# Editing a minibinder against a Rhizobium DUF1476 protein

The target is a DUF1476 domain-containing protein from Rhizobium.

Target sequence: MTSLDDRRRALEDKYILDLERSRKVRARRNRLLAEWVAAAIGRNDLEAYVDEVVATALASPEDQDLLRKIVVDFNAAGQAADEAFIREKMHDLMYTAAEAMEGEAATPS

Starting binder: MSVEERLRRAIAEFEGDEEELARIERLLLEYLRENPGPEAEEAAKRFSGELAFRGLIPFEVAWAILRRVLERAARERAAQ

All structures and binding outcomes here are computed predictions, untested by experiment.

## Glu50 to Leu, Leu56 to Ala, Glu60 to Gln

Q: In binder helix 3, Glu50 salt-bridges target Arg87 and hydrogen-bonds His91. Loop residue Leu56 grazes target Leu4, while Glu60 in helix 4 pairs with target Arg21. What's the verdict on these edits?

A: Unfavourable, with weaker predicted binding. The mutant has no reliable placement, possibly because neutral side chains cannot replace the salt bridges. The starting design remains the running best.

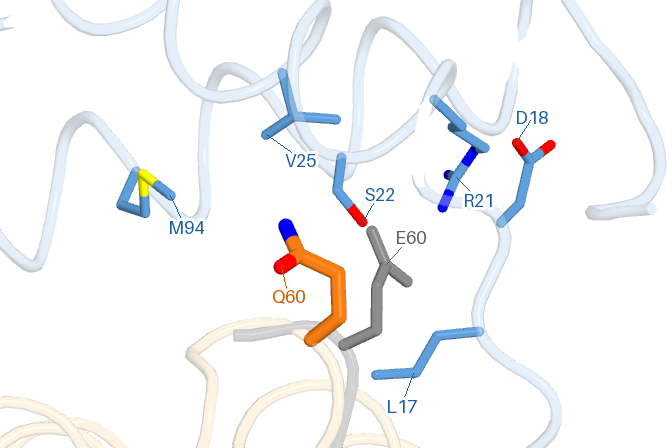
Glu60 to Gln near target Leu17, Arg21 and Ser22, with the old side chain gray, the new one orange and target residues blue. Only one of the repeated predictions is pictured each time, with dashes for its possible hydrogen bonds; the discussion ignores those that don't recur across predictions.

## Arg46 to Thr, Pro58 to Ala, Phe59 to Ile

Q: Binder Arg46 (helix 3) pairs with target Asp92, Pro58 (loop) touches target Arg8 and Leu17, and Phe59 (helix 4) nestles against target Val25, Met94, Tyr95 and Ala98. Keep or toss, binding-wise?

A: Toss; predicted binding worsens. No trustworthy complex emerges, and losing either the charge pair or the ring's hydrophobic fit could be responsible.

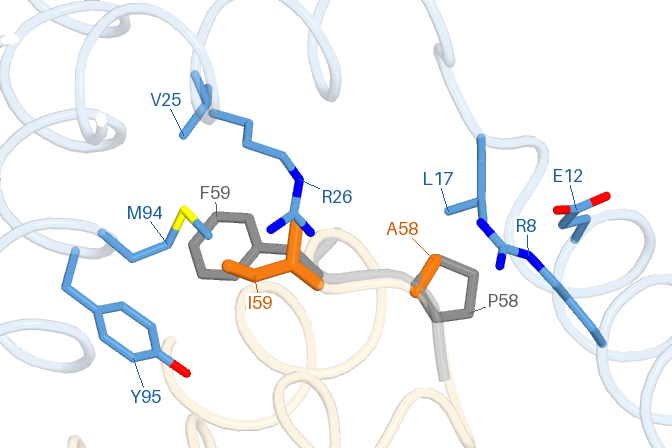
Phe59 to Ile and Pro58 to Ala, overlaid on the earlier pose near target Leu17, Val25 and Met94.

## Ala64 to Arg, Leu66 to Val

Q: In binder helix 4, Ala64 touches target Tyr15 and Leu66 touches target Tyr95. Relative to the running best, would these edits be expected to raise or lower binding?

A: Raise it, most likely, and by a lot. Arg64 salt-bridges target Asp18, while Val66 keeps the tyrosine contact. The new charge pair plausibly helps, though neither edit is tested alone. Both carry forward.

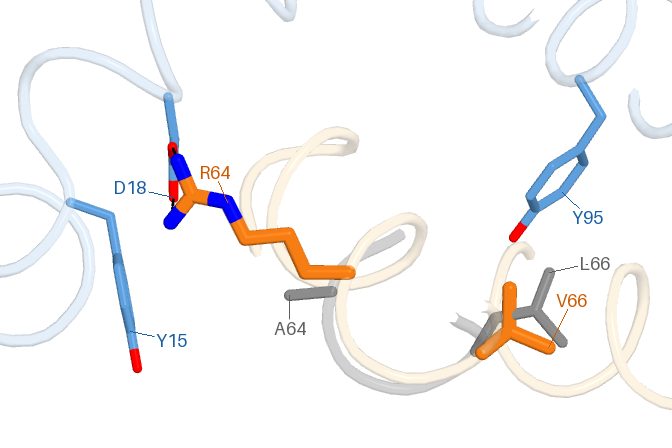
Ala64 to Arg and Leu66 to Val, with target Tyr15, Asp18 and Tyr95.

## Gly49 to Lys, Phe53 to Ala

Q: In binder helix 3, Gly49's backbone hydrogen-bonds target Tyr95, and Phe53 lies against target Asp63, Gln64, Leu67, Arg87, Met90 and His91. What's the verdict?

A: Unfavourable, with much weaker predicted binding. The binder shifts, and Lys49 pairs with target Glu88 and Asp92, but Ala53 makes no lasting contact. The new salt bridges apparently cannot make up for the missing ring.

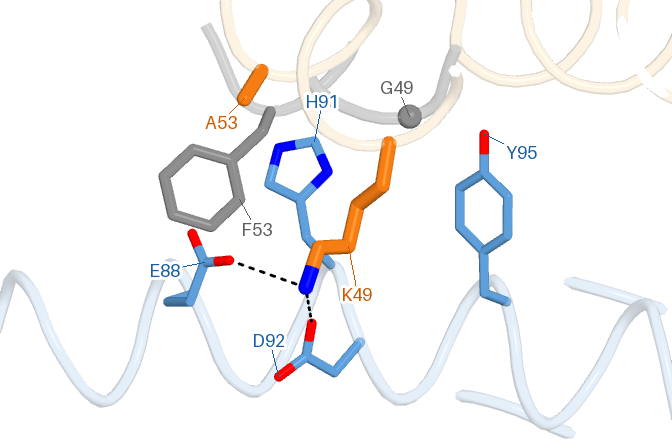
Phe53 to Ala and Gly49 to Lys near target Glu88, Asp92 and Tyr95, with the old binder overlaid on the new pose.

## Glu18 to Asp, Phe59 to Tyr, Arg67 to Lys

Q: Binder Glu18 (helix 2) brushes target Leu11, Phe59 occupies the patch around target Met94, and Arg67 (helix 4) pairs with target Glu102. Keep or toss?

A: Toss; modelled binding worsens sharply. Lys67 preserves its salt bridge, and binder Asp18 has no stable partner. Tyr59 hydrogen-bonds target Asp63 and still touches Met94, but leaves Val25, Tyr95 and Ala98. Its hydroxyl may draw the ring off that hydrophobic patch.

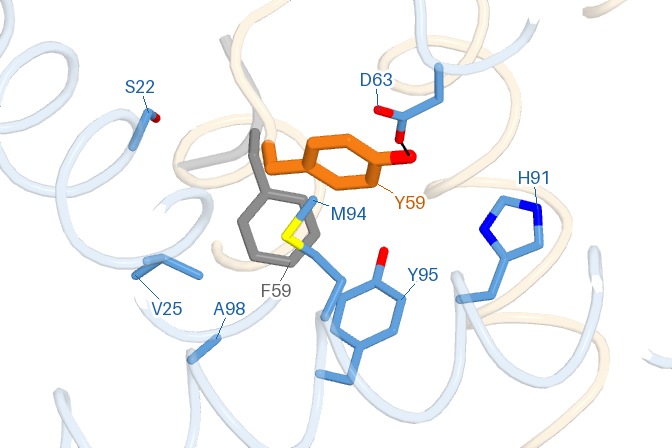
Phe59 to Tyr, with target Val25, Asp63 and Met94.

## Glu15 to His, Phe53 to Arg

Q: Binder loop residue Glu15 has no lasting contact, while Phe53 sits among target Leu67, Arg87 and their neighbours. Should we expect binding to rise or fall?

A: Fall steeply, most likely. The mutant cannot be placed with confidence. Arginine may be poorly suited to a partly hydrophobic site that already holds a positive charge.

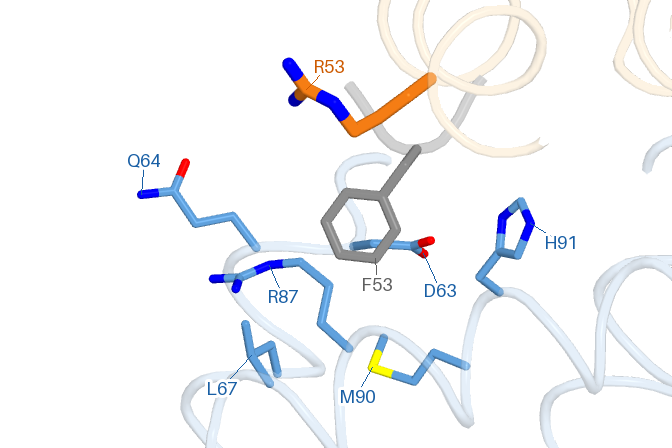
Phe53 to Arg, with target Asp63, Leu67 and Arg87.

## Phe59 to Leu, Trp63 to Arg

Q: Binder Phe59 and Trp63, a turn apart in helix 4, both touch target Tyr95 and Ala98. What's the verdict on replacing both rings?

A: Unfavourable, with far weaker predicted binding and no dependable bound structure. Leucine may fill the phenylalanine's site poorly, but this mutant cannot separate the edits.

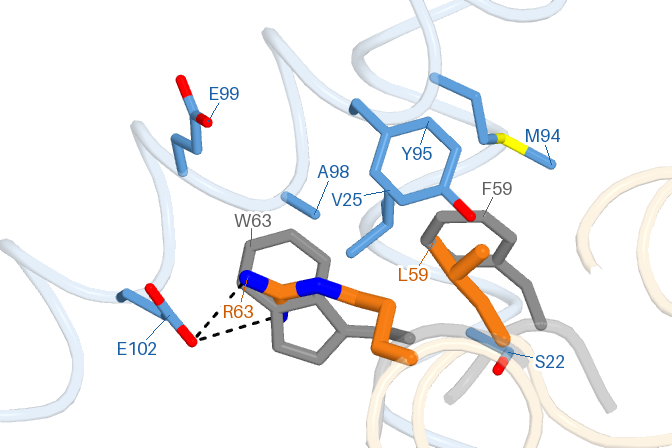
Phe59 to Leu and Trp63 to Arg, with target Met94, Tyr95 and Ala98.

## Gly16 to Met, Trp63 to Phe

Q: Binder loop residue Gly16 has no regular partner, and Trp63 rests against target Tyr95, Ala98 and Glu99. Keep or toss?

A: Toss; computed binding is much worse. Phe63 retains those neighbours and Met16 skims target Arg7 and Leu11. Binder Phe59 loses its backbone hydrogen bond to target Ser22, but the contacts don't readily explain so large a drop.

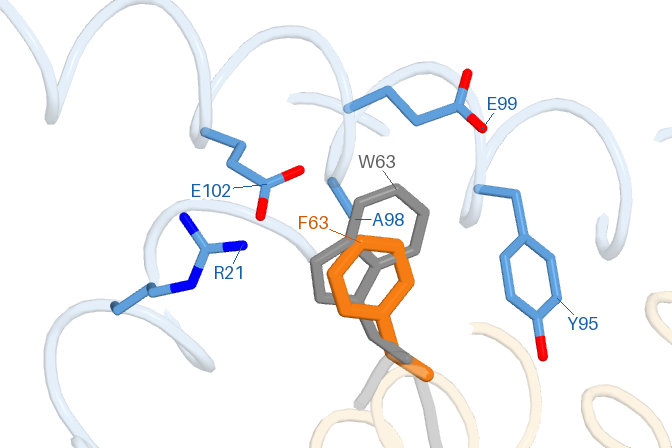
Trp63 to Phe, with target Tyr95, Ala98 and Glu99.

## Lys45 to Asp, Arg46 to Ser, Ile57 to Glu

Q: In binder helix 3, Lys45 pairs with target Glu99, and Arg46 with target Glu88 and Asp92. Loop residue Ile57 has no persistent contact. Would these edits be expected to raise or lower binding?

A: Lower it greatly, most likely. The bound arrangement is uncertain, but removing positive charges and adding negative ones probably sets the binder against an acidic target helix.

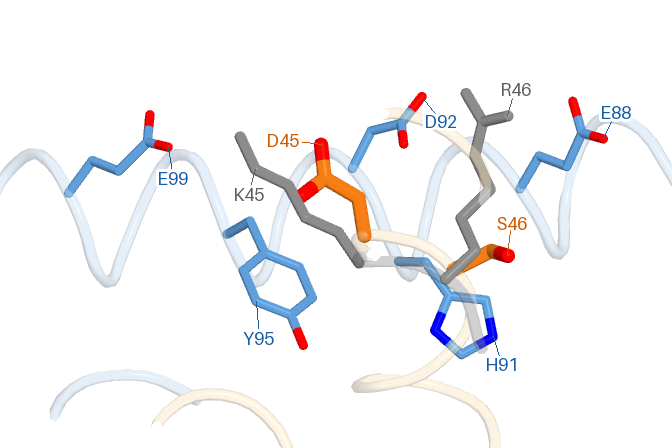
Lys45 to Asp and Arg46 to Ser, overlaid on the earlier pose near target Glu88, Asp92 and Glu99.

## Glu15 to Asp, Glu50 to Gln, Arg67 to Leu

Q: Binder Glu15 lacks a steady partner, whereas Glu50 pairs with target Arg87 and Arg67 with target Glu102. What's the verdict?

A: Unfavourable, with much weaker modelled binding. No convincing complex forms, perhaps because neither glutamine nor leucine can sustain a salt bridge.

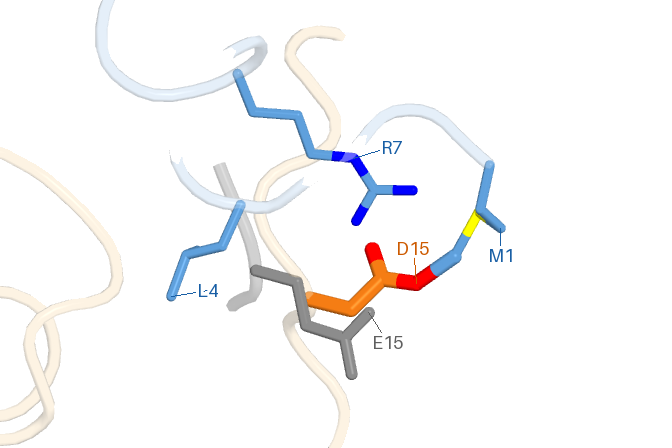
Glu15 to Asp, with target Met1, Leu4 and Arg7.

## Lys45 to Leu, Gly49 to Tyr, Glu60 to Arg

Q: Binder Lys45 and Gly49 contact target Tyr95, with Lys45 also reaching target Glu99. Binder Glu60 pairs with target Arg21. Keep or toss?

A: Toss; predicted binding falls heavily, and the binder's position is unresolved. Lost charge pairs or crowding by the bulky new tyrosine could each contribute.

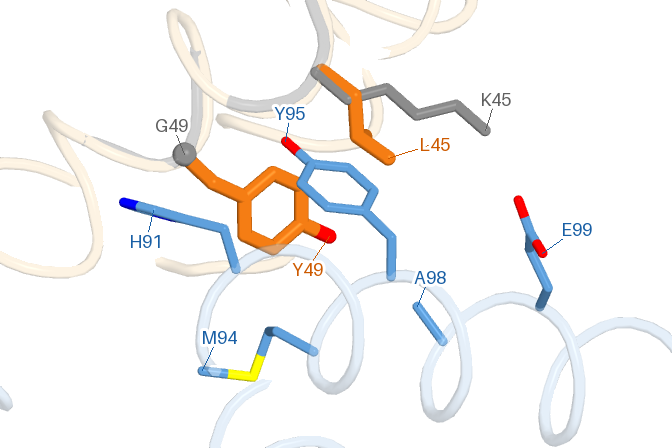
Lys45 to Leu and Gly49 to Tyr, overlaid on the earlier pose near target His91, Tyr95 and Glu99.

## Arg6 to Glu, Ala52 to Glu, Ala62 to Glu

Q: Binder Arg6 (helix 1) and Ala52 (helix 3) make no consistent contact, and Ala62 (helix 4) just grazes target Tyr95. Would these edits be expected to raise or lower binding?

A: Raise it, most likely. Glu52 salt-bridges target Arg26 despite the like charge of nearby Asp63. Binder Glu62 hydrogen-bonds target His91 and Tyr95, while Glu6 stays unengaged. The longer polar side chains seem to reach partners that alanine cannot, though credit remains shared. All three edits join the running best.

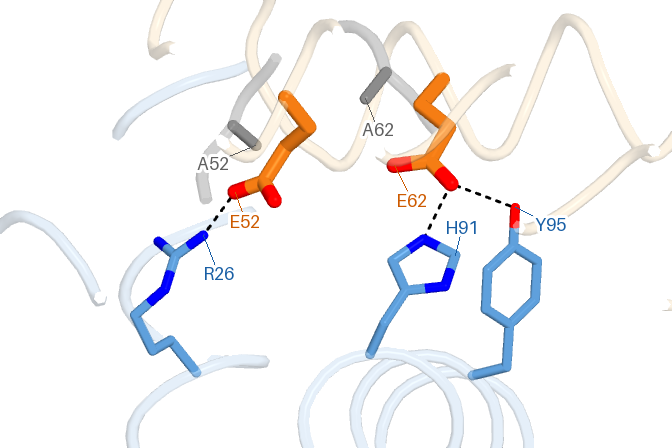
Ala62 to Glu and Ala52 to Glu, with target Arg26, His91 and Tyr95.

## Lys45 to His, Phe53 to Ile, Trp63 to Arg

Q: Binder Lys45 and Trp63 lean on target Tyr95, and Phe53 on target Asp63, Gln64 and Arg87. What's the verdict?

A: Unfavourable, with far weaker computed binding. Arg63 keeps the tryptophan's contacts and adds a salt bridge to target Glu102, but His45 and Ile53 only skim the surface. Their looser fit is the likelier cause.

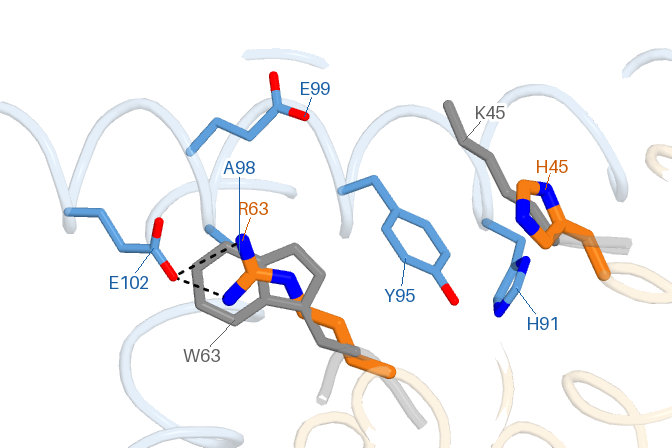
Trp63 to Arg and Lys45 to His, with target His91, Tyr95 and Glu102.

## Leu56 to Met, Pro58 to Met, Glu62 to Trp

Q: Binder Leu56 brushes target Leu11, Pro58 sits against target Tyr15, Asp18 and Leu19, and binder Glu62 hydrogen-bonds target His91 and Tyr95. Keep or toss?

A: Toss; predicted binding worsens greatly. The binder shifts, bringing Met56 to target Leu4 and Met58 to target Glu12 and Leu17. Trp62 still bonds to target Tyr95 but loses His91. That loss, or a loop loosened without proline, may unsettle the fit.

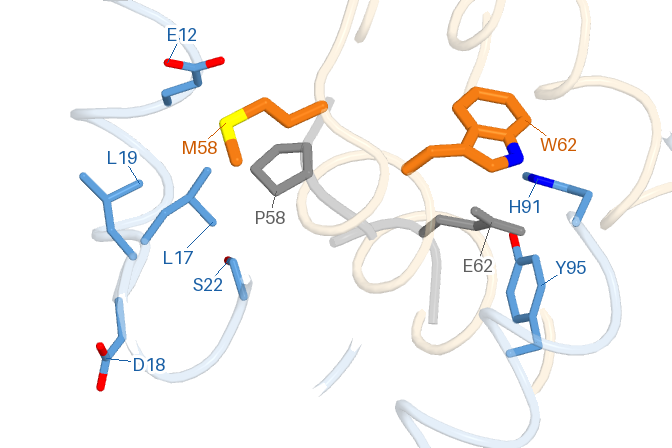
Pro58 to Met and Glu62 to Trp, with target Glu12, Leu17, His91 and Tyr95.

## Lys45 to Asn, Phe59 to Ile, Arg64 to Val

Q: Binder Lys45 and Phe59 both touch target Tyr95, while Arg64 pairs with target Asp18. Should we expect binding to rise or fall?

A: Fall a long way, most likely. No reliable arrangement appears. Valine cannot keep the salt bridge, and branched isoleucine probably substitutes poorly for a flat ring.

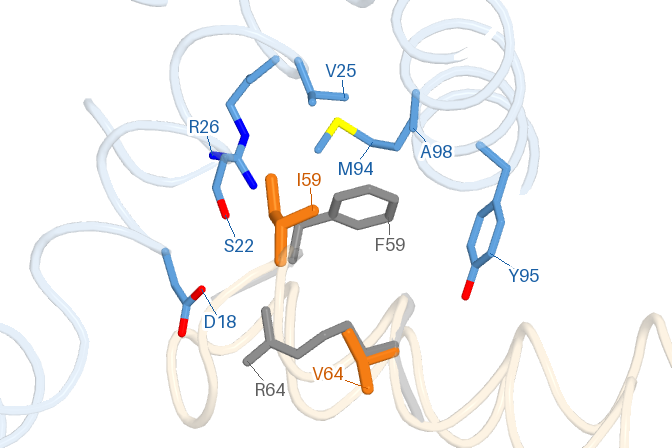
Phe59 to Ile and Arg64 to Val, overlaid on the earlier pose near target Asp18, Val25 and Met94.

## Lys45 to Ser, Phe53 to Glu, Arg64 to Gln

Q: Binder Lys45 touches target Tyr95, Phe53 lies against target Asp63, and Arg64 pairs with target Asp18. What's the verdict?

A: Unfavourable, with much weaker predicted binding and no clear placement. Swapping a ring for an acid beside aspartate may compound the loss of the salt bridge.

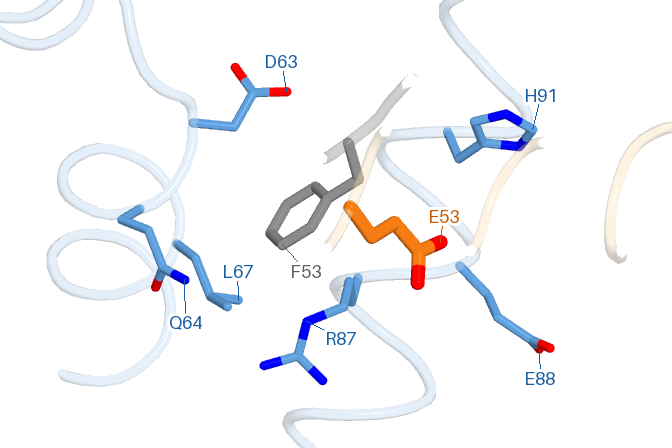
Phe53 to Glu, with target Asp63, Leu67 and Arg87.

## Glu42 to Arg, Trp63 to Arg, Val66 to Leu

Q: Binder Glu42 (helix 3) sits near the like-charged target Asp92. Trp63 touches target Tyr95 and Ala98, and binder Val66 meets the same tyrosine. Keep or toss?

A: Keep; predicted binding improves. Arg42 salt-bridges target Glu88, and Arg63 adds a bridge to target Glu102 while preserving its packing. The restored Leu66 touches target Tyr95, and binder Lys45 now pairs with target Asp92. Better charge matching is the likely reason, though no edit is isolated. All three carry forward.

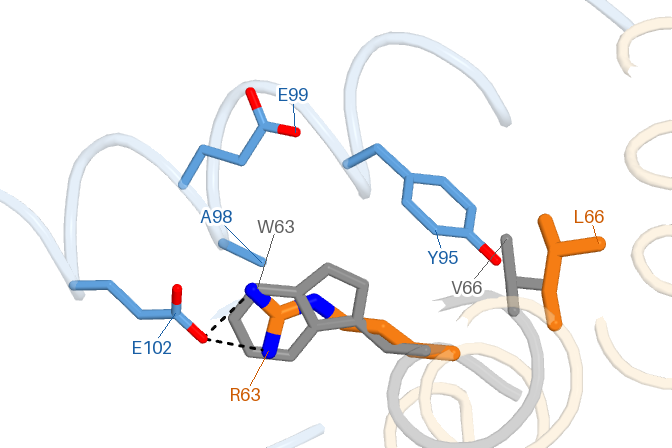
Trp63 to Arg and Val66 to Leu, with target Tyr95, Ala98 and Glu102.

## What this target wants

That mutant is the overall best, with far better predicted binding than the start: MSVEEELRRAIAEFEGDEEELARIERLLLEYLRENPGPEAERAAKRFSGELEFRGLIPFEVERRILRRVLERAARERAAQ

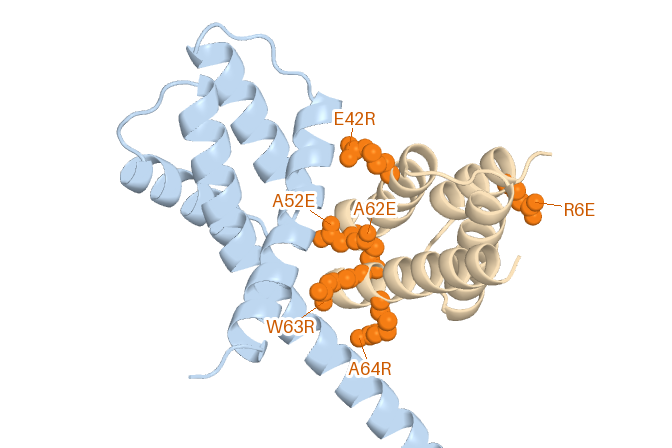
The final complex, with the target pale blue, the binder pale orange and side chains that differ from the start as orange spheres.

The predictions favor phenylalanine at binder positions 53 and 59, the first against target Gln64, Leu67 and Arg87, the second against Val25, Met94, Tyr95 and Ala98. Every mutant replacing either fares worse, though always alongside other edits. Binder Pro58 and Leu66 add further packing.

Around this core, they favor matched charges. Binder Arg42, Lys45, Arg46, Arg63 and Arg67 face the target's acidic Glu88, Asp92 and Glu102, while Arg64 meets target Asp18. Glutamates suit binder positions 50 and 52, opposite target Arg87 and Arg26, as well as 60, beside target Arg21, and 62, bonded to target His91 and Tyr95.

They discourage shrinking either phenylalanine or making it polar, putting bulk at binder Gly49, and neutralizing or reversing paired charges. New salt bridges appear to pay off only while the aromatic core stays intact.